Biochemist: The binder covers a strand surface and the lysine-rich loops beside it, on a DUF167 domain-containing protein from Diaporthales.

The target is: MASHRVLQFVAGAKKKPPTVYLHCHVKPGASKVREGITALTDSTIEICVSAVPKDGESNKAVLAVLSEVLGVPKSDLQITRGAKSRDKVIALAGKAIQDGERECISRLLKRLDDAIGSNNS

The starting 64-residue minibinder is: ELTLEQYEEINDALFDIFFEYNDLLRSLGAYSERALDILEAIQDAIEVTHDIMEELAEEEEANQ

In silico complex, binder last:
Amino acid sequence: MASHRVLQFVAGAKKKPPTVYLHCHVKPGASKVREGITALTDSTIEICVSAVPKDGESNKAVLAVLSEVLGVPKSDLQITRGAKSRDKVIALAGKAIQDGERECISRLLKRLDDAIGSNNS
Amino acid sequence: ELTLEQYEEINDALFDIFFEYNDLLRSLGAYSERALDILEAIQDAIEVTHDIMEELAEEEEANQ
């Protein structure tokens, strides 16, 4: 009954939109060429960023990578856990996730997987 | 009067409860209005905690 997932969908309520939580592990200080999604495990999205290992710079780079890969505006993404840690949880809300849980999760996972293929070339 | 680090611990605890509760609702198929009210209340607590943490982080930067 493990509930540990790389993407966790939380249904919307009257006052809250539906939200997807992204569980990430971040490696800062990589070269610019290596920046991106490097792996997708059962529990985490592995991300390399070129920013120096300083709080705000890594966070901005992580959001930029996710925004580009997932095709969502940065304003739809928010770091909710681990702002000063390599293990981060990012909330995604907005138009990109309003077409239903199964379709949303499937689309997001495909984009993440496709990004791994591009980064490995 | 709690510190930023203590609010980070509270935030972690709230998210652990939030994800466990959401998983329970999913396994039970029980998305009643009352069950969602509880989920929403947990989300509200997380948002309040986040706002406090941002305020404290800004105060620490301003005082350095």

Structural biologist: Two binder helices lie across that surface. All structures and outcomes here come from computation, not experiment.

Biochemist: The first round is Q43R, where the binder's Gln43 rests against target Lys16. True or false: it weakens predicted binding.

Structural biologist: False; it barely shifts. Arginine adds hydrogen bonds to target Thr19 and the Pro17 backbone, to no evident benefit. The starting design stays the baseline.

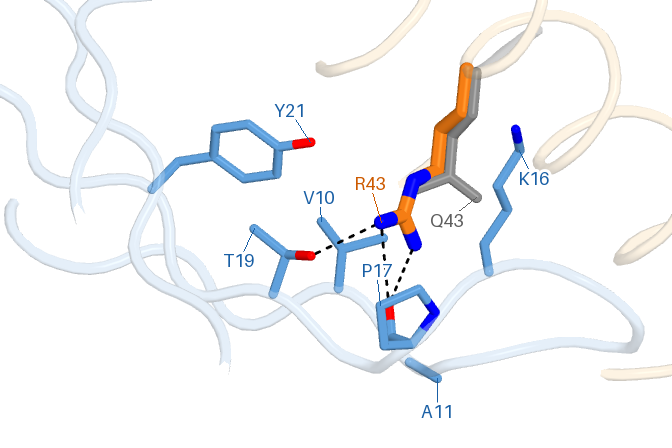
Q43R near target Lys16, Pro17 and Thr19, with the old side chain gray, the new one orange and target residues blue. The close-ups each come from a single predicted structure, whose polar contacts are dashed; the text goes by what most predictions agree on, which may be fewer bonds.

Biochemist: Phe15, in the first helix, packs against target Tyr21, Thr80 and Arg81. Which way, if any, does F15M move predicted binding?

Structural biologist: Upward, so it joins the baseline. Methionine keeps those partners, and the binder's Phe19 reaches target Val89. A flexible hydrophobic chain may fit here better than a rigid ring.

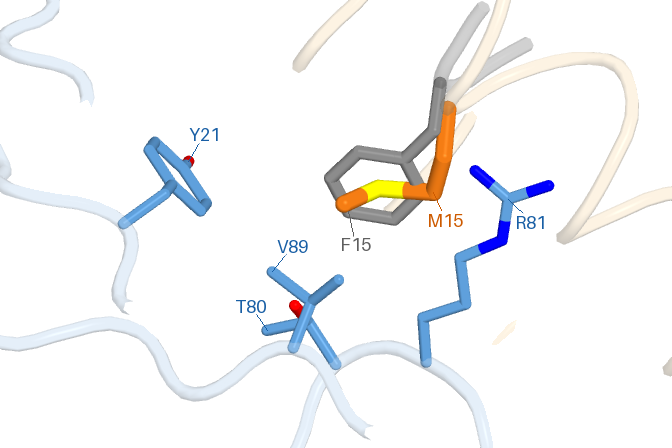
F15M with target Tyr21, Thr80, Arg81 and Val89.

Biochemist: Evaluate D16G, F19W and E40N together. Asp16 pairs with target Arg81, Phe19 contacts target Gln8, Tyr21, His23 and Val89, and Glu40 lies along the target's Ala13–Lys16 loop.

Structural biologist: The variant is predicted to fall far below the baseline, with no reliable placement. A lost salt bridge, a helix-loosening glycine or the larger ring could each contribute.

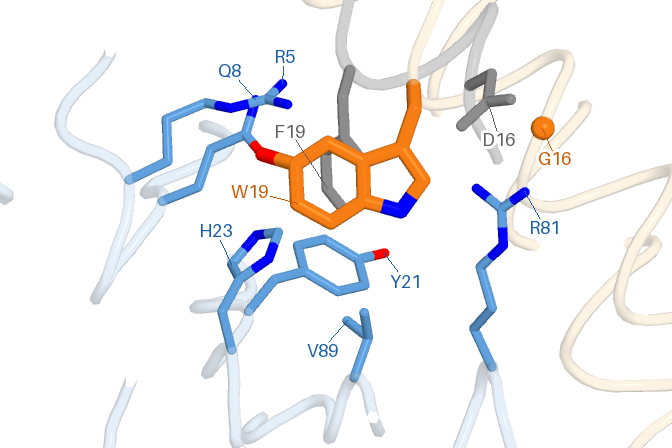
F19W and D16G near target Tyr21, His23 and Arg81.

Biochemist: Is predicted binding better after M15W, N22Y and E40D? Besides the Met15 and Glu40 sites, this alters Asn22, which touches target Val10 and hydrogen-bonds to the Phe9 backbone.

Structural biologist: No, much worse, and the binder's position becomes uncertain. Tryptophan may crowd the space methionine fills, but no mutation is isolated.

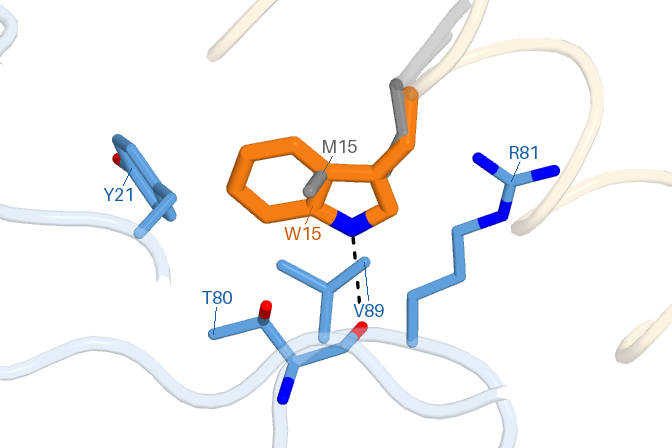
M15W with target Tyr21, Thr80 and Arg81.

Biochemist: Now N22Y with L24Y and R26N. Leu24 has no steady contact, while Arg26 forms a salt bridge with target Glu101. Is the prediction stronger or weaker?

Structural biologist: Weaker. Tyr22 keeps target Val10 and bonds to the Ala11 backbone instead, while Tyr24 and Asn26 make no lasting contact. The missing salt bridge is one plausible cause.

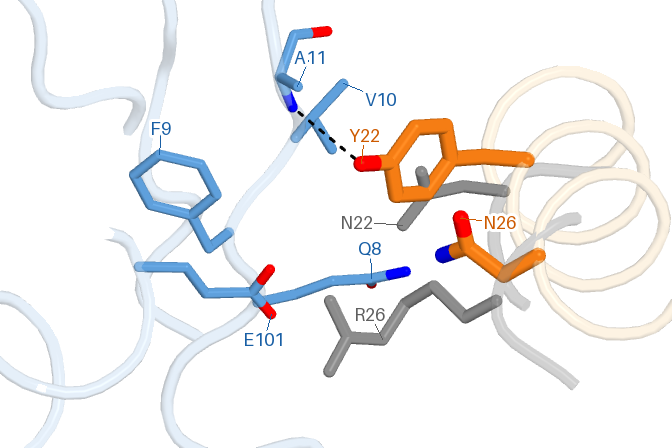
N22Y and R26N near target Val10, Ala11 and Glu101.

Biochemist: R26E changes only that partner of target Glu101. True or false: predicted binding weakens.

Structural biologist: True. Glu26 puts a negative charge beside Glu101. Both this and the previous variant lose the bridge, suggesting that the positive charge helps.

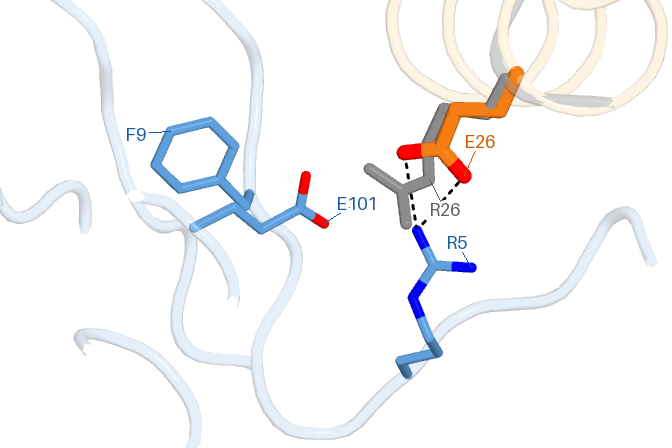
R26E with target Arg5, Phe9 and Glu101.

Biochemist: Where do F19Y, E40V and E47I take predicted binding? Phe19 sits on the target's strands, Glu40 on its loop, and Glu47 pairs with its Lys16.

Structural biologist: Steeply down, with no trustworthy arrangement. Removing two acids beside a lysine-rich loop may hurt, as may adding a hydroxyl to a packed ring.

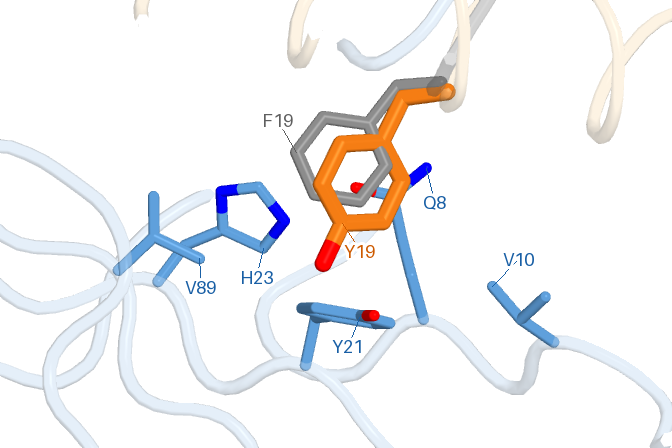
F19Y, laid onto the baseline pose, near target Gln8, Tyr21 and His23.

Biochemist: Evaluate F19Y with E40D and D44E, which preserve charge. Asp44 also pairs with target Lys16.

Structural biologist: It is predicted to underperform badly, again without a dependable pose. Charge alone seems insufficient. F19Y is common to both rounds, but the acids' altered reach could matter too.

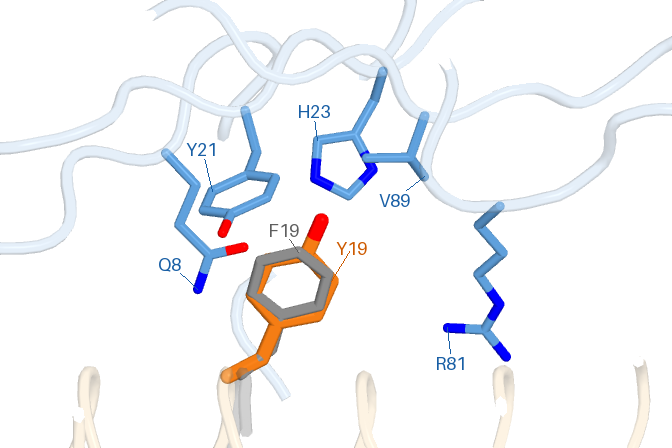
F19Y with target Tyr21, His23 and Val89.

Biochemist: Next are L25I, L36M and H50N. Leu25 has no steady contact, Leu36 grazes target Gly12 and Ala13, and His50 touches target Thr80 and bonds to its backbone. Is binding better?

Structural biologist: Better, yes, as predicted, and all three carry forward. Met36 settles against target Ala11 and Ala13, and Met15 reaches target Val89. Asn50 touches Thr80 without the hydrogen bond, and Ile25 stays off the target. Snugger packing may explain the gain.

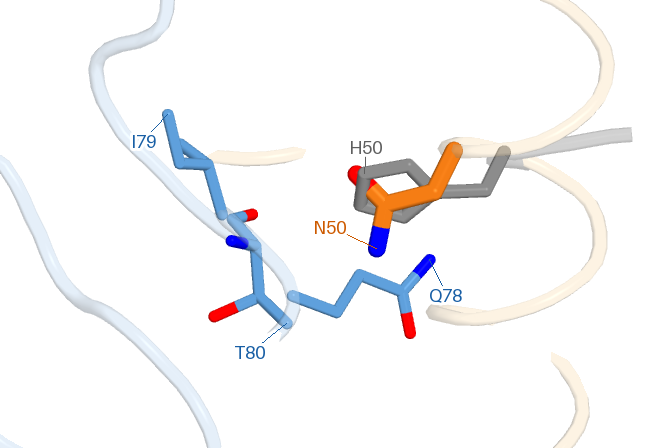
H50N with target Gln78, Ile79 and Thr80.

Biochemist: Q43R returns, beside target Lys16, with M53Q and A57I at second-helix positions lacking steady contacts. Stronger or weaker?

Structural biologist: Stronger in the model, and this becomes the baseline. Arg43 hydrogen-bonds to target Thr19, Tyr21 and the Pro17 backbone. Gln53 brushes target Ala83, and Ile57 packs against Ala83 and Lys84. Since Q43R alone was neutral earlier, the extended packing may matter, though credit can't be assigned.

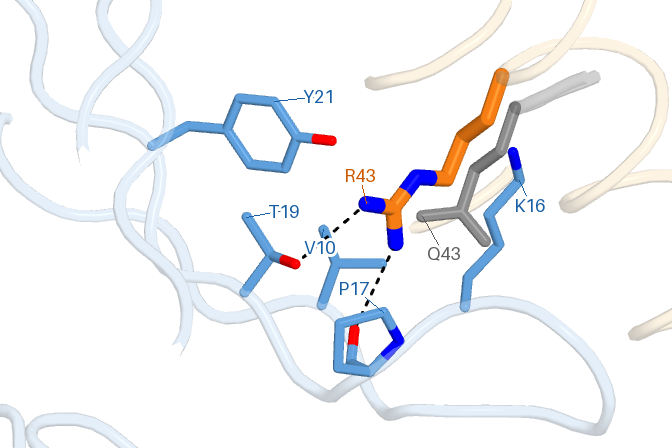
Q43R with target Pro17, Thr19 and Tyr21.

Biochemist: Take L4A, S32E and R34E, where only Leu4 touches the target, at Lys84. True or false: predicted binding weakens.

Structural biologist: False; it holds about level, and the baseline stands. Ala4 keeps Lys84, and neither new glutamate engages. The binder's Glu8 gains bonds to the target's Ala83 and Lys84 backbone, while its Asp23 loses a salt bridge to target Arg5, perhaps offsetting that.

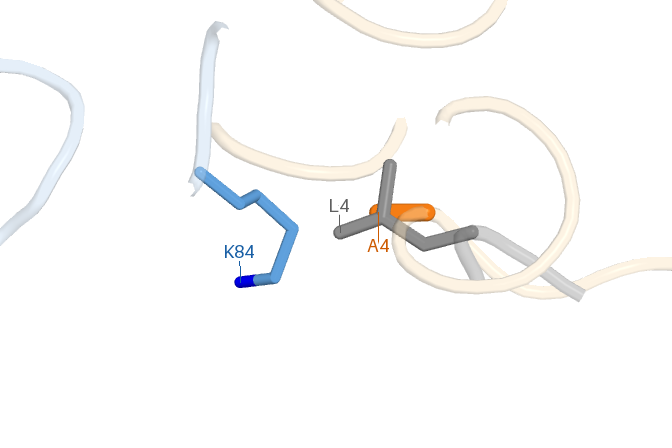
L4A beside target Lys84.

Biochemist: Glu5 has no steady target contact. Which way does E5D move the prediction?

Structural biologist: Neither way, so it isn't kept. Asp5 retains the charge and likewise stays clear of the target, which probably explains the tie.

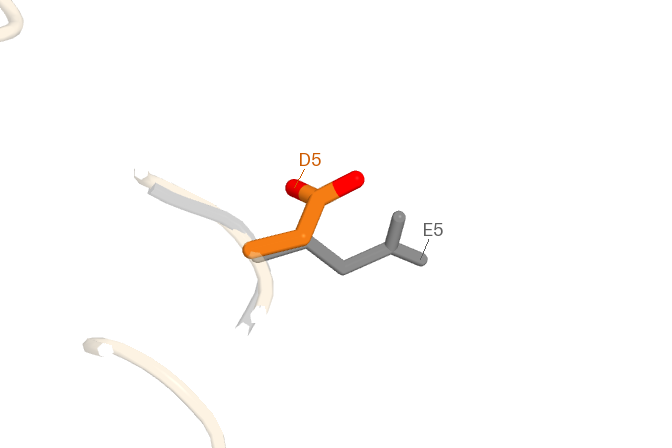
E5D, with no target residue close enough to draw.

Biochemist: Evaluate E8Y, M15D and I46H. Glu8 skims target Lys84 and Ser85, Met15 packs against target Thr80, Arg81 and Val89, and Ile46 grazes that Thr80.

Structural biologist: Predicted binding drops far below the baseline, and no convincing complex emerges. Burying aspartate at a hydrophobic packing site is likely costly, though the other mutations may contribute.

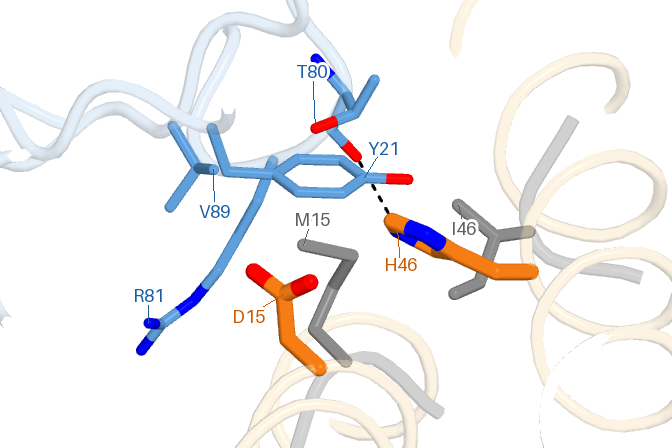
M15D and I46H near target Tyr21, Thr80 and Val89.

Biochemist: Is predicted binding better after D16W and E20A? Asp16 bridges to target Arg81; Glu20 has no steady partner.

Structural biologist: No, far worse. The binder adopts a different pose, with Trp16 against target Lys15, Lys16 and Pro17, and Ala20 unengaged. The Arg81 bridge may help fix the original orientation.

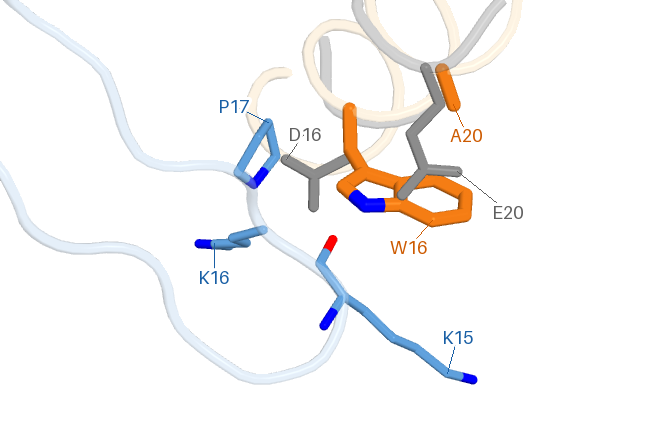
D16W and E20A, with the old binder laid onto the variant's pose, near target Lys15, Lys16 and Pro17.

Biochemist: L4A, next to target Lys84, now comes with A35P, at a second-helix position without steady contact. Stronger or weaker?

Structural biologist: Predicted stronger, and both are kept. Ala4 still touches Lys84, the binder's Glu5 joins it, and its Glu8 gains target Gly82 and the Ala83 backbone. Pro35 stays off the target but might shape the helix's start. L4A was also in a neutral round, so these contacts don't settle the cause.

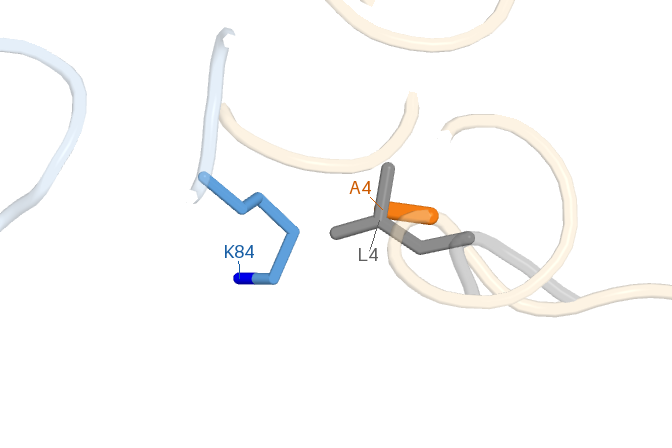
L4A with target Lys84.

Biochemist: N11D, D12S and D23A alter a hydrogen bond to the target's Thr80 backbone and salt bridges to its Arg81 and Arg5, respectively. True or false: predicted binding weakens.

Structural biologist: True, severely, and the placement is unreliable. The first helix probably depends on some of these polar anchors, though which is unclear.

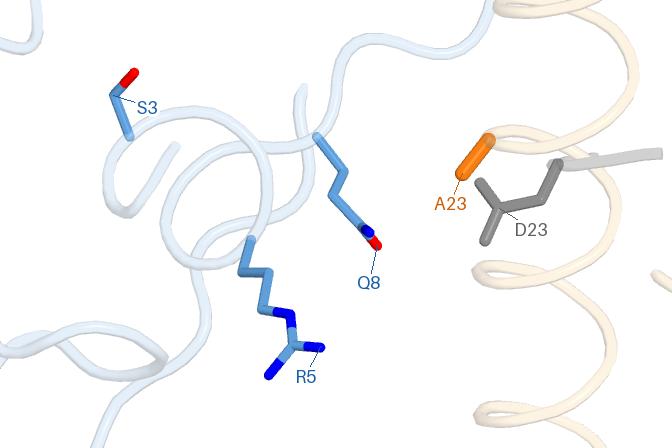
D23A with target Ser3, Arg5 and Gln8.

Biochemist: Glu40 lies against target Ala13, Lys15 and Lys16, hydrogen-bonding to both lysines' backbones. Where does E40G move predicted binding?

Structural biologist: It stays put, and the baseline is unchanged. Gly40 hardly reaches Lys16, so the glutamate seems dispensable here despite its contacts. That cautions against blaming position 40 for the earlier losses.

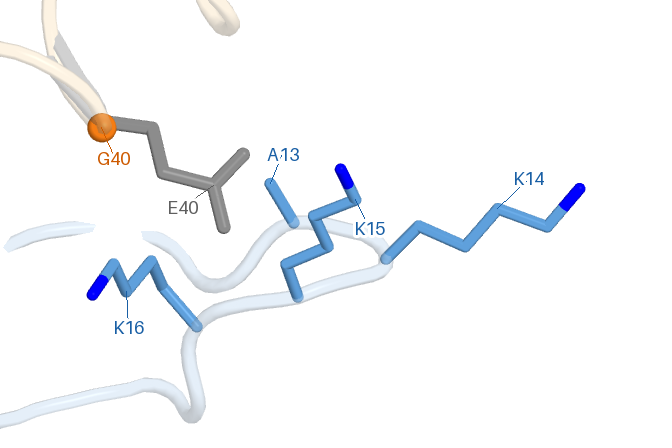
E40G beside target Ala13, Lys14, Lys15 and Lys16.

Biochemist: Evaluate E8L, F18W and R26P. Glu8 bonds to the target's Ala83–Ser85 backbone, Phe18 packs against target Val10 and Tyr21, and Arg26 pairs with target Glu101.

Structural biologist: It is predicted to fare far worse, with no credible pose. Leucine's side chain can't make those hydrogen bonds, tryptophan may crowd, and proline removes the bridge and may distort the helix.

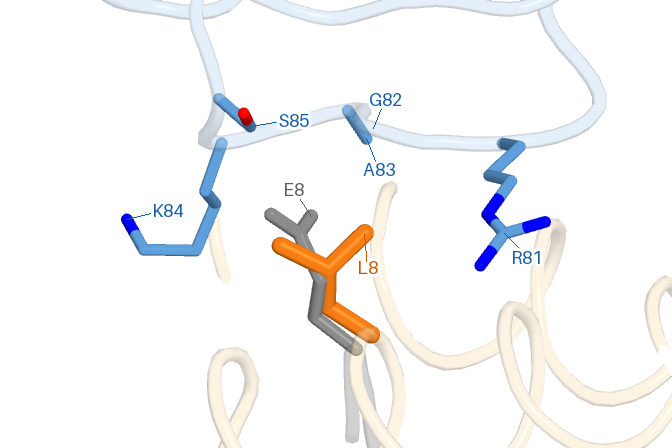
E8L, laid onto the baseline pose, near target Ala83, Lys84 and Ser85.

Biochemist: Which design comes out best, and what does this target want?

Structural biologist: The one carrying L4A, F15M, L25I, A35P, L36M, Q43R, H50N, M53Q and A57I, predicted to bind far better than the start, with a confidently modelled interface.

Its sequence is: ELTAEQYEEINDALMDIFFEYNDLIRSLGAYSERPMDILEAIRDAIEVTNDIQEELIEEEEANQ

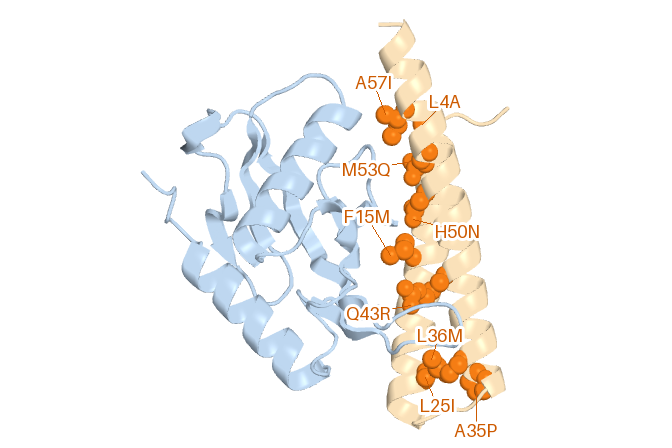
The final complex, with the target pale blue, the binder pale orange and side chains that differ from the start as orange spheres.

Structural biologist: The predictions favor a hydrophobic center, with the binder's Met15, Phe18 and Phe19 over target Val10, Tyr21 and Val89. Around it, they favor charge pairs: binder Asp12 and Asp16 with target Arg81, Asp23 with Arg5, Arg26 with Glu101, and Asp44 and Glu47 with Lys16. The binder's polar Glu8, Asn11 and Asn50 hold the target's backbone from Thr80 to Ser85, while its Ile57 packs alongside and its Arg43 reaches target Thr19.

They disfavor an acid at binder position 26. Larger rings or charge in the hydrophobic center, and loss of the Arg81 bridges, also look risky, though that evidence comes from combined mutations.